The target was a bacterial mannitol repressor.

Target sequence: MESKGRILQGKELDRYFEIFDNLSIFHNQFNSEDNDRAIVIVGLAYIEDLLLNILESFFPSDSKTVDRLLSYSGVLGTANSKICMIYSLGFIDKTVMQDLEKVTQIRNKFAHKTDISFEDDFIIKLCKELKWHEASMMMKTPEIATAKDIFKVNINTLVSHLSGIASIAKGEKRKLKESHE

Starting minibinder sequence: DLSKYEEEFKKVAEELIKKGLDNAREIIRKALKKIVEENPNLTEEELFLVFIVLFSIRDIIEIFR

Predicted starting complex, target first:
Amino acid sequence: MESKGRILQGKELDRYFEIFDNLSIFHNQFNSEDNDRAIVIVGLAYIEDLLLNILESFFPSDSKTVDRLLSYSGVLGTANSKICMIYSLGFIDKTVMQDLEKVTQIRNKFAHKTDISFEDDFIIKLCKELKWHEASMMMKTPEIATAKDIFKVNINTLVSHLSGIASIAKGEKRKLKESHE
Amino acid sequence: DLSKYEEEFKKVAEELIKKGLDNAREIIRKALKKIVEENPNLTEEELFLVFIVLFSIRDIIEIFR
Repeated sequence: MESKGRILQGKELDRYFEIFDNLSIFHNQFNSEDNDRAIVIVGLAYIEDLLLNILESFFPSDSKTVDRLLSYSGVLGTANSKICMIYSLGFIDKTVMQDLEKVTQIRNKFAHKTDISFEDDFIIKLCKELKWHEASMMMKTPEIATAKDIFKVNINTLVSHLSGIASIAKGEKRKLKESHE
Repeated sequence: DLSKYEEEFKKVAEELIKKGLDNAREIIRKALKKIVEENPNLTEEELFLVFIVLFSIRDIIEIFR
């Protein structure tokens, strides 16, 4: 391979630090949020944008049929349907899929109840079942960590992972078959 | 998958705790350059994953203290 003697500098290094700066904008806004509902709604808005971006990166460009499939009312319009598709395409493992399902479940509870918080037993239980931040960072969640802090760290690690998956999906992009007649 | 970089990740975490999160950009820049120089066979996908772990260390320190 032609990797020997590689030095990370110039435009390649600048690209990584452009990514760093963009992720820092999300990090600063998200991690400073104290309102429980806002944390959940904003966090899942980022997750859903990334799920959409992965599928748009994989599916053919300039396709009204793909646009209809991915639209809010389309077959792949919900977070759960996108998660299932991305897993079935082999882009994410079972741990990531299960965590995405759990954080979506948490978001759905917050969307439908006005008095819910990270102090609710059901929310705490789901947060303590999250695994991806431990797996991806080779760590154990501290015993004293609150459900809110676990959720925040988990969302950040999911966002970071899904950002990388979008790049992989773009490299595997499908093309529409052309009609021969 | 990235376990061979675990020692470097631990050093970054220690340095962030010691020097503070305002230094994260430079600490991560230095670590990323070191890993690439010591591992010239890194694929672009592996390099991106290394970068994401390095970036995420600051989130863990900030949130879990």

All structures and binding effects described here were computed, and experiments would be needed to confirm them.

In trial 1, the binder mutation Ile63→Val was computed to be unfavorable. Ile63, in helix 3, had rested against target Asn31, Asp149, Lys152 and Val153. The shorter valine may have filled this site less well, but the complex could not be modelled reliably. The starting design remained the running best.

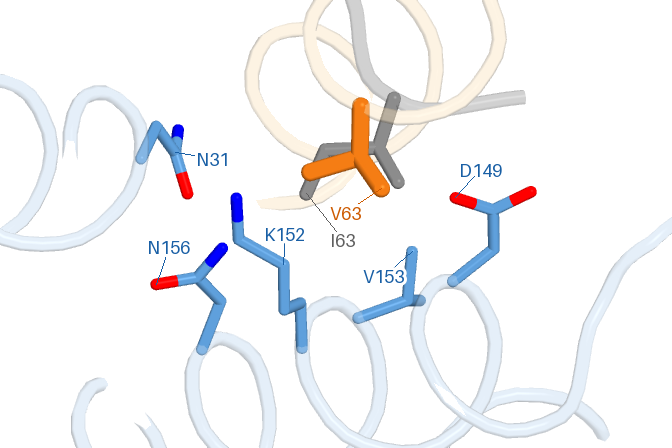
Ile63→Val near target Asn31, Asp149, Lys152 and Val153, with the old side chain gray, the new one orange and target residues blue. In every panel, a dashed line is a polar contact in that particular model; only those that persist from model to model count as bonds in the text.

Trial 2 combined Arg25→Val in helix 2 with Glu62→Leu in helix 3, and predicted affinity was about the same. Valine gave up the arginine's packing against target Phe17 and Phe20 and its salt bridge to target Asp21. The binder repositioned and its Arg29 took over that bridge, perhaps compensating. Either residue at position 62 only grazed target Asn31.

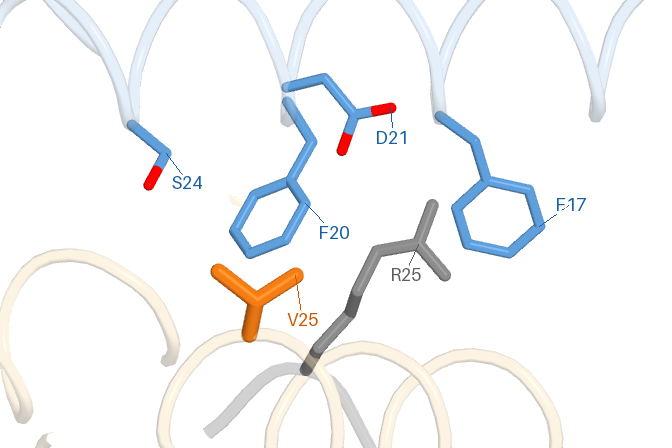
Arg25→Val with target Phe17, Phe20, Asp21 and Ser24.

Pro40→Gln, in trial 3, was computed to be neutral. Both proline and glutamine at this loop position merely brushed target Gly5 and Arg6, so little contact was at stake.

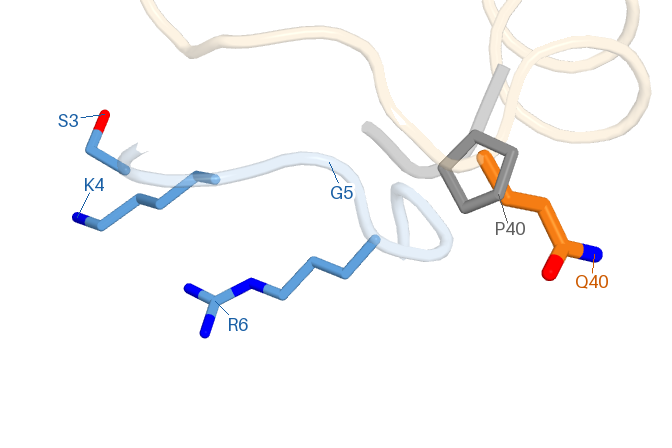
Pro40→Gln with target Ser3, Lys4, Gly5 and Arg6.

In trial 4, Leu42→Met came out level in the prediction. A backbone hydrogen bond from this loop residue to target Arg6 gave way to slight contact, while binder Ile28 gained packing against target Phe17.

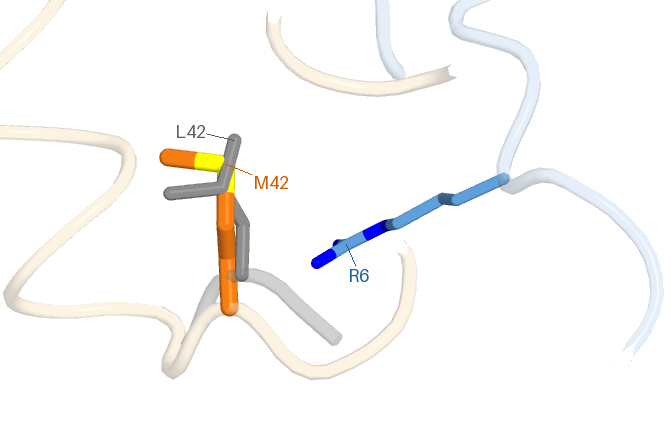
Leu42→Met beside target Arg6.

Trial 5 paired Glu45→Met with Leu47→His, and predicted affinity was much lower. In helix 3, Glu45 had contacted target Ile168, and Leu47 had lain against target Tyr16. A polar histidine may suit that aromatic surface poorly, but no dependable structure emerged and the two effects could not be separated.

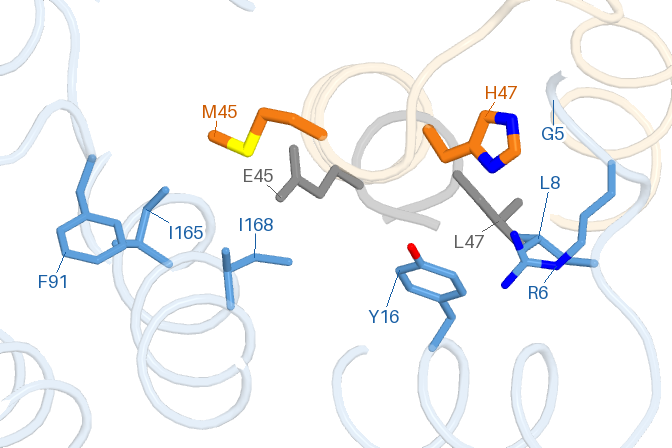
Leu47→His and Glu45→Met with target Arg6, Leu8, Tyr16, Ile165 and Ile168.

Arg29→Lys, in trial 6, left predicted affinity essentially unchanged. Lysine preserved the contacts with target Leu13 and Phe17, plausibly because both side chains have a long aliphatic stem.

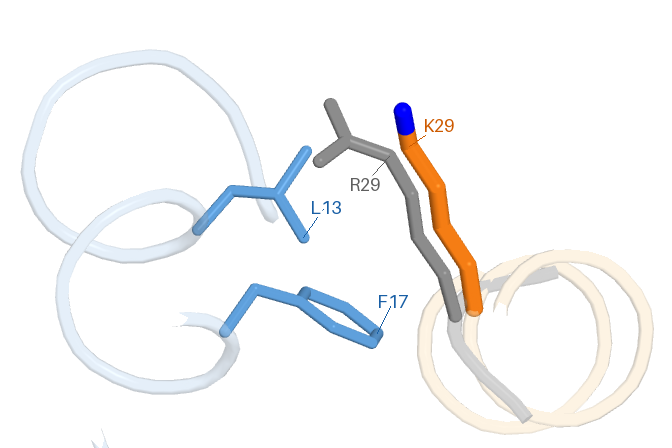
Arg29→Lys with target Leu13 and Phe17.

In trial 7, Lys33→Asn with Phe51→Leu was computed to be neutral. Asn33, in helix 2, largely withdrew from target Leu13. Leu51, in helix 3, kept target Tyr16 and Phe20 and exchanged target Ile19 for Phe17, suggesting that an aliphatic group could also cover this hydrophobic patch.

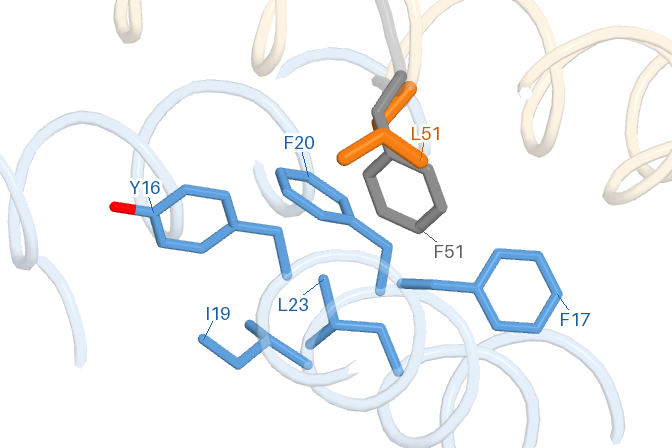
Phe51→Leu with target Tyr16, Phe17, Ile19, Phe20 and Leu23.

Trial 8, Asn41→Asp with Leu47→Ala, came out behind in the prediction. The loop residue Asn41 had no persistent target contact, whereas alanine removed most of a side chain that had met target Tyr16. Lost packing was a plausible cause, though it was not isolated and the binder's placement was uncertain.

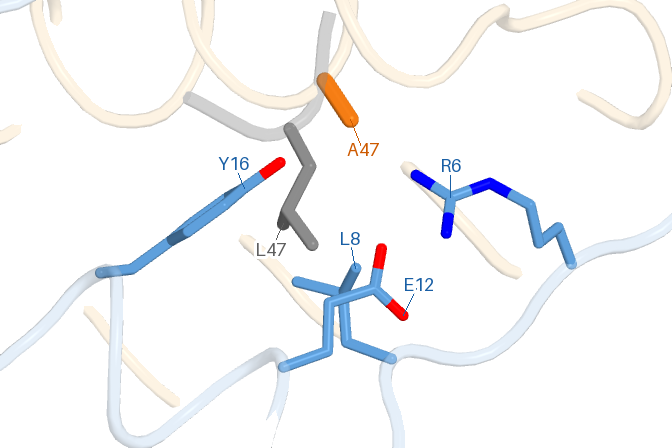
Leu47→Ala with target Arg6, Leu8, Glu12 and Tyr16.

In trial 9, Ala24→Leu was computed to be strongly favorable. Alanine in helix 2 had scarcely reached target Phe20, but leucine packed against the ring, probably burying more hydrophobic surface. Binder Ile28 also gained target Phe17, and binder Phe48 formed a backbone hydrogen bond to target Tyr16, although some neighboring contacts were lost. This design became the running best.

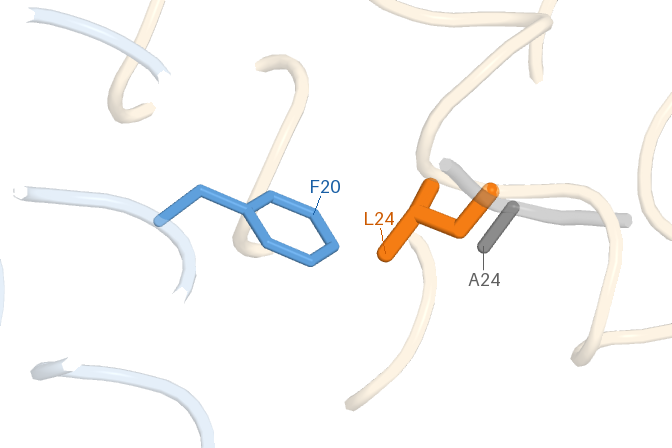
Ala24→Leu beside target Phe20.

Leu2→Met, in trial 10, came out even with the running best in the prediction. Both hydrophobic side chains at this N-terminal position lay against target Met138.

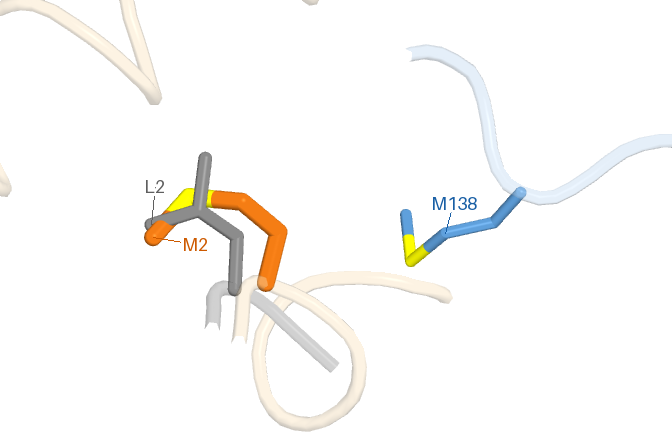
Leu2→Met beside target Met138.

Trial 11 introduced Lys33→Ala and Val36→Phe in helix 2, and predicted affinity was lower. Alanine lost the lysine's faint contacts with target Leu8 and Leu13. Phenylalanine kept target Arg6 but traded target Leu8 for Ile7, and binder Phe48 lost its hydrogen bond to target Tyr16. The ring may have been too bulky, although neither mutation was tested alone.

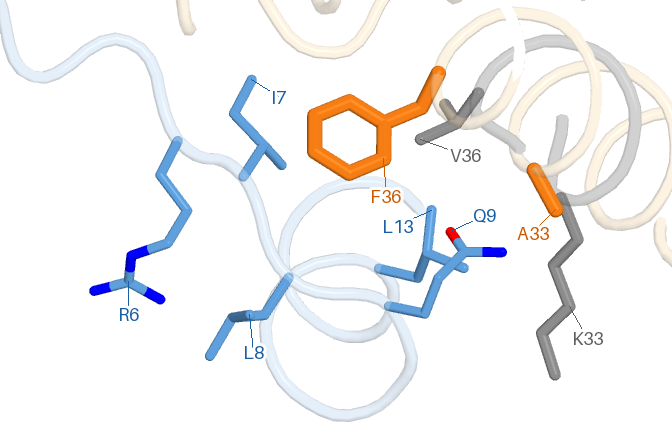
Val36→Phe and Lys33→Ala with target Arg6, Ile7, Leu8, Gln9 and Leu13.

In trial 12, Arg25→Gln with Ile57→Val was computed to be unfavorable. Gln25 met target Ser24 in place of Phe17, Phe20 and Asp21, and Val57, in helix 3, lost a marginal contact with target Met137. Binder Arg29 again took over the salt bridge, but binder Leu24 and Ile28 both left target Phe20. Since Arg25 had been replaceable in trial 2, this wider loss of packing may have mattered more than the arginine itself.

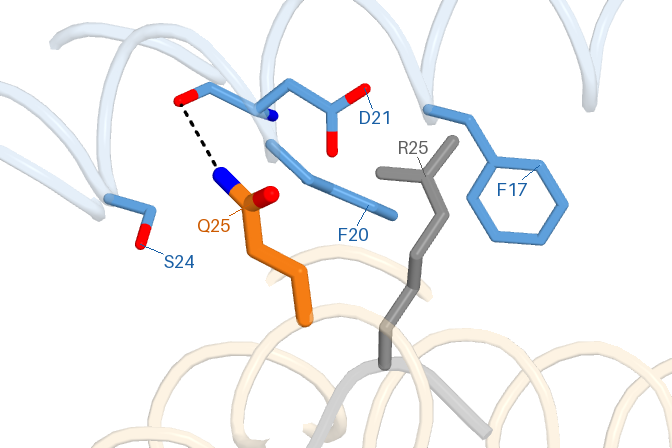
Arg25→Gln with target Phe17, Phe20, Asp21 and Ser24.

Trial 13 combined Phe48→Ile and Phe64→Glu in helix 3, and came out ahead in the prediction. Ile48 retained packing with target Tyr16 and Gly164 but lost target Ile19 and the backbone hydrogen bond. Phe64 had occupied a broad site including target Met139, Pro142, Ala145, Ile150 and Val153, of which glutamate kept only Pro142.

The binder settled into a different position, with its Leu32 against target Phe17 and Phe20, its Arg29 bridging to target Asp21, and its Leu24 away from target Phe20. The local losses did not explain the gain, which may have come from this rearrangement. Both mutations were carried forward in the running best.

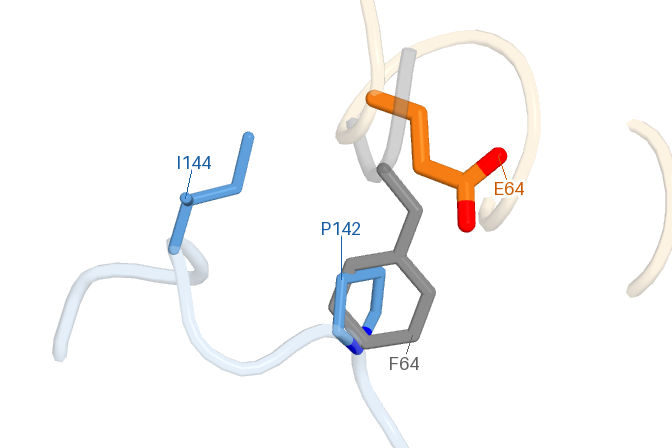
Phe64→Glu with target Pro142 and Ile144, the old binder laid onto the new pose.

With Ile52→Val in trial 14, predicted affinity was lower. Ile52, in the middle of helix 3, had fitted among target Ser136, Met137, Thr157, Ser160 and His161. Valine, one carbon smaller, no longer reached Met137 and probably underfilled the site. A salt bridge between binder Glu44 and target Arg15 also disappeared.

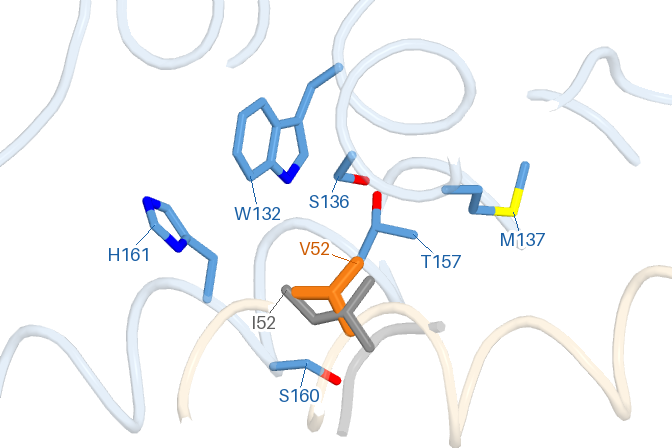
Ile52→Val with target Trp132, Ser136, Met137, Thr157, Ser160 and His161.

In trial 15, Arg29→Lys with Ser56→Gly was computed to be neutral. Lysine moved from target Phe17 to Phe20 and kept the salt bridge to target Asp21, as its positive charge allowed. Gly56, in helix 3, gave up most of the serine's contact with target Met137 at no evident net cost.

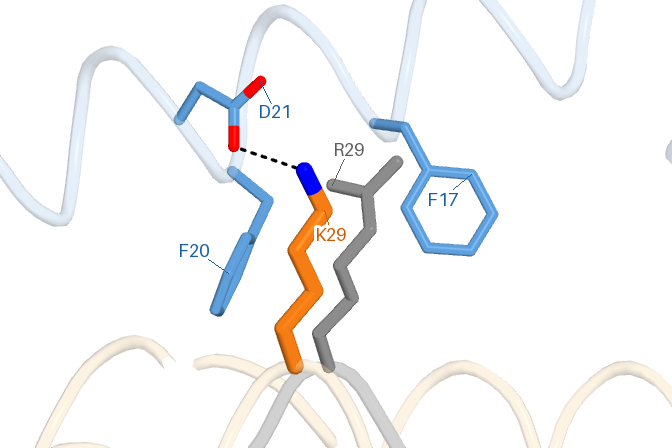
Arg29→Lys with target Phe17, Phe20 and Asp21.

Trial 16, Leu42→Ile with Ile52→Val, came out far behind in the prediction. Ile42 lost the loop's backbone-to-backbone hydrogen bond with target Leu8, and Val52 lost target Ser136 and Met137. The decline exceeded that for Val52 alone, suggesting that a β-branched residue at position 42 added a penalty, perhaps by disturbing the backbone pairing.

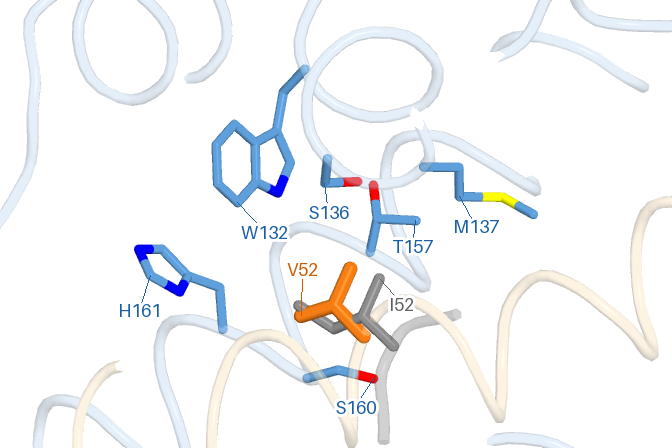
Ile52→Val among target Trp132, Ser136, Met137, Thr157, Ser160 and His161.

Ile57→Leu, in trial 17, made little difference to predicted affinity. The similarly sized leucine maintained packing against target Met139. The bridge from binder Glu44 to target Arg15 was lost here too, so it appeared dispensable.

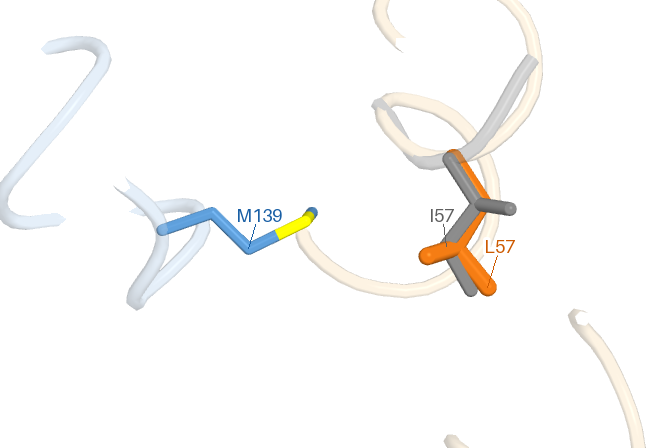
Ile57→Leu beside target Met139.

In trial 18, Leu47→Asp was computed to be unfavorable. Leucine had nestled against target Leu8, Tyr16 and Phe20, whereas aspartate formed a salt bridge with target Arg6. The binder moved, separating its Arg29 from target Asp21 and its Leu32 from target Phe17. The new ion pair apparently did not repay the lost hydrophobic packing.

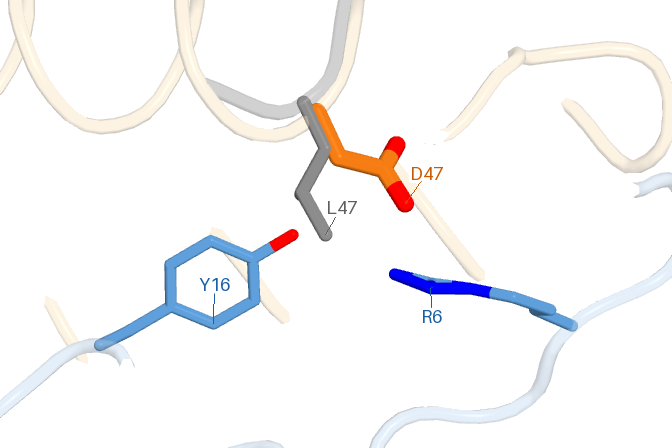
Leu47→Asp with target Arg6 and Tyr16, the old binder laid onto the new pose.

The best design overall was that of trial 13, carrying Ala24→Leu, Phe48→Ile and Phe64→Glu. Its predicted affinity was much higher than that of the starting design, and its interface was modelled with confidence.

Final sequence: DLSKYEEEFKKVAEELIKKGLDNLREIIRKALKKIVEENPNLTEEELILVFIVLFSIRDIIEIER

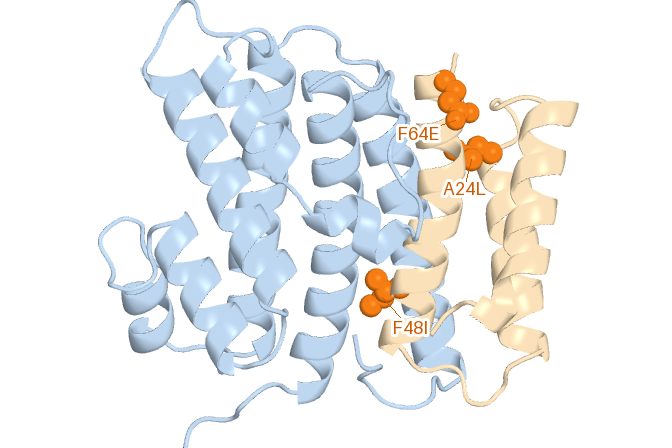
The whole final complex, with the target pale blue, the binder pale orange and side chains differing from the start as orange spheres.

The predictions favored hydrophobic coverage of target Leu8, Tyr16, Phe17 and Phe20, supplied by binder Leu32, Leu47, Ile48 and Phe51. Leucine was strongly preferred to alanine at binder position 24, although its direct contact did not persist after repositioning. Binder position 52 favored isoleucine over valine, while binder Val53, Ile57 and Ile60 covered the target's Met137–Met139 stretch. Polar contacts flanked this core: arginine or lysine at binder position 29 paired with target Asp21, binder Asp59 hydrogen-bonded to target Asn31 and Asn156, and the backbone of binder Leu42 paired with target Leu8. Large aromatic residues were not needed at binder positions 48 and 64 when both were replaced together.

On the binder, the predictions argued against aspartate at position 47, valine at 52 and, in the starting design, valine at 63. Evidence from paired mutations also cautioned, less firmly, against alanine or histidine at 47, phenylalanine at 36 and isoleucine at 42.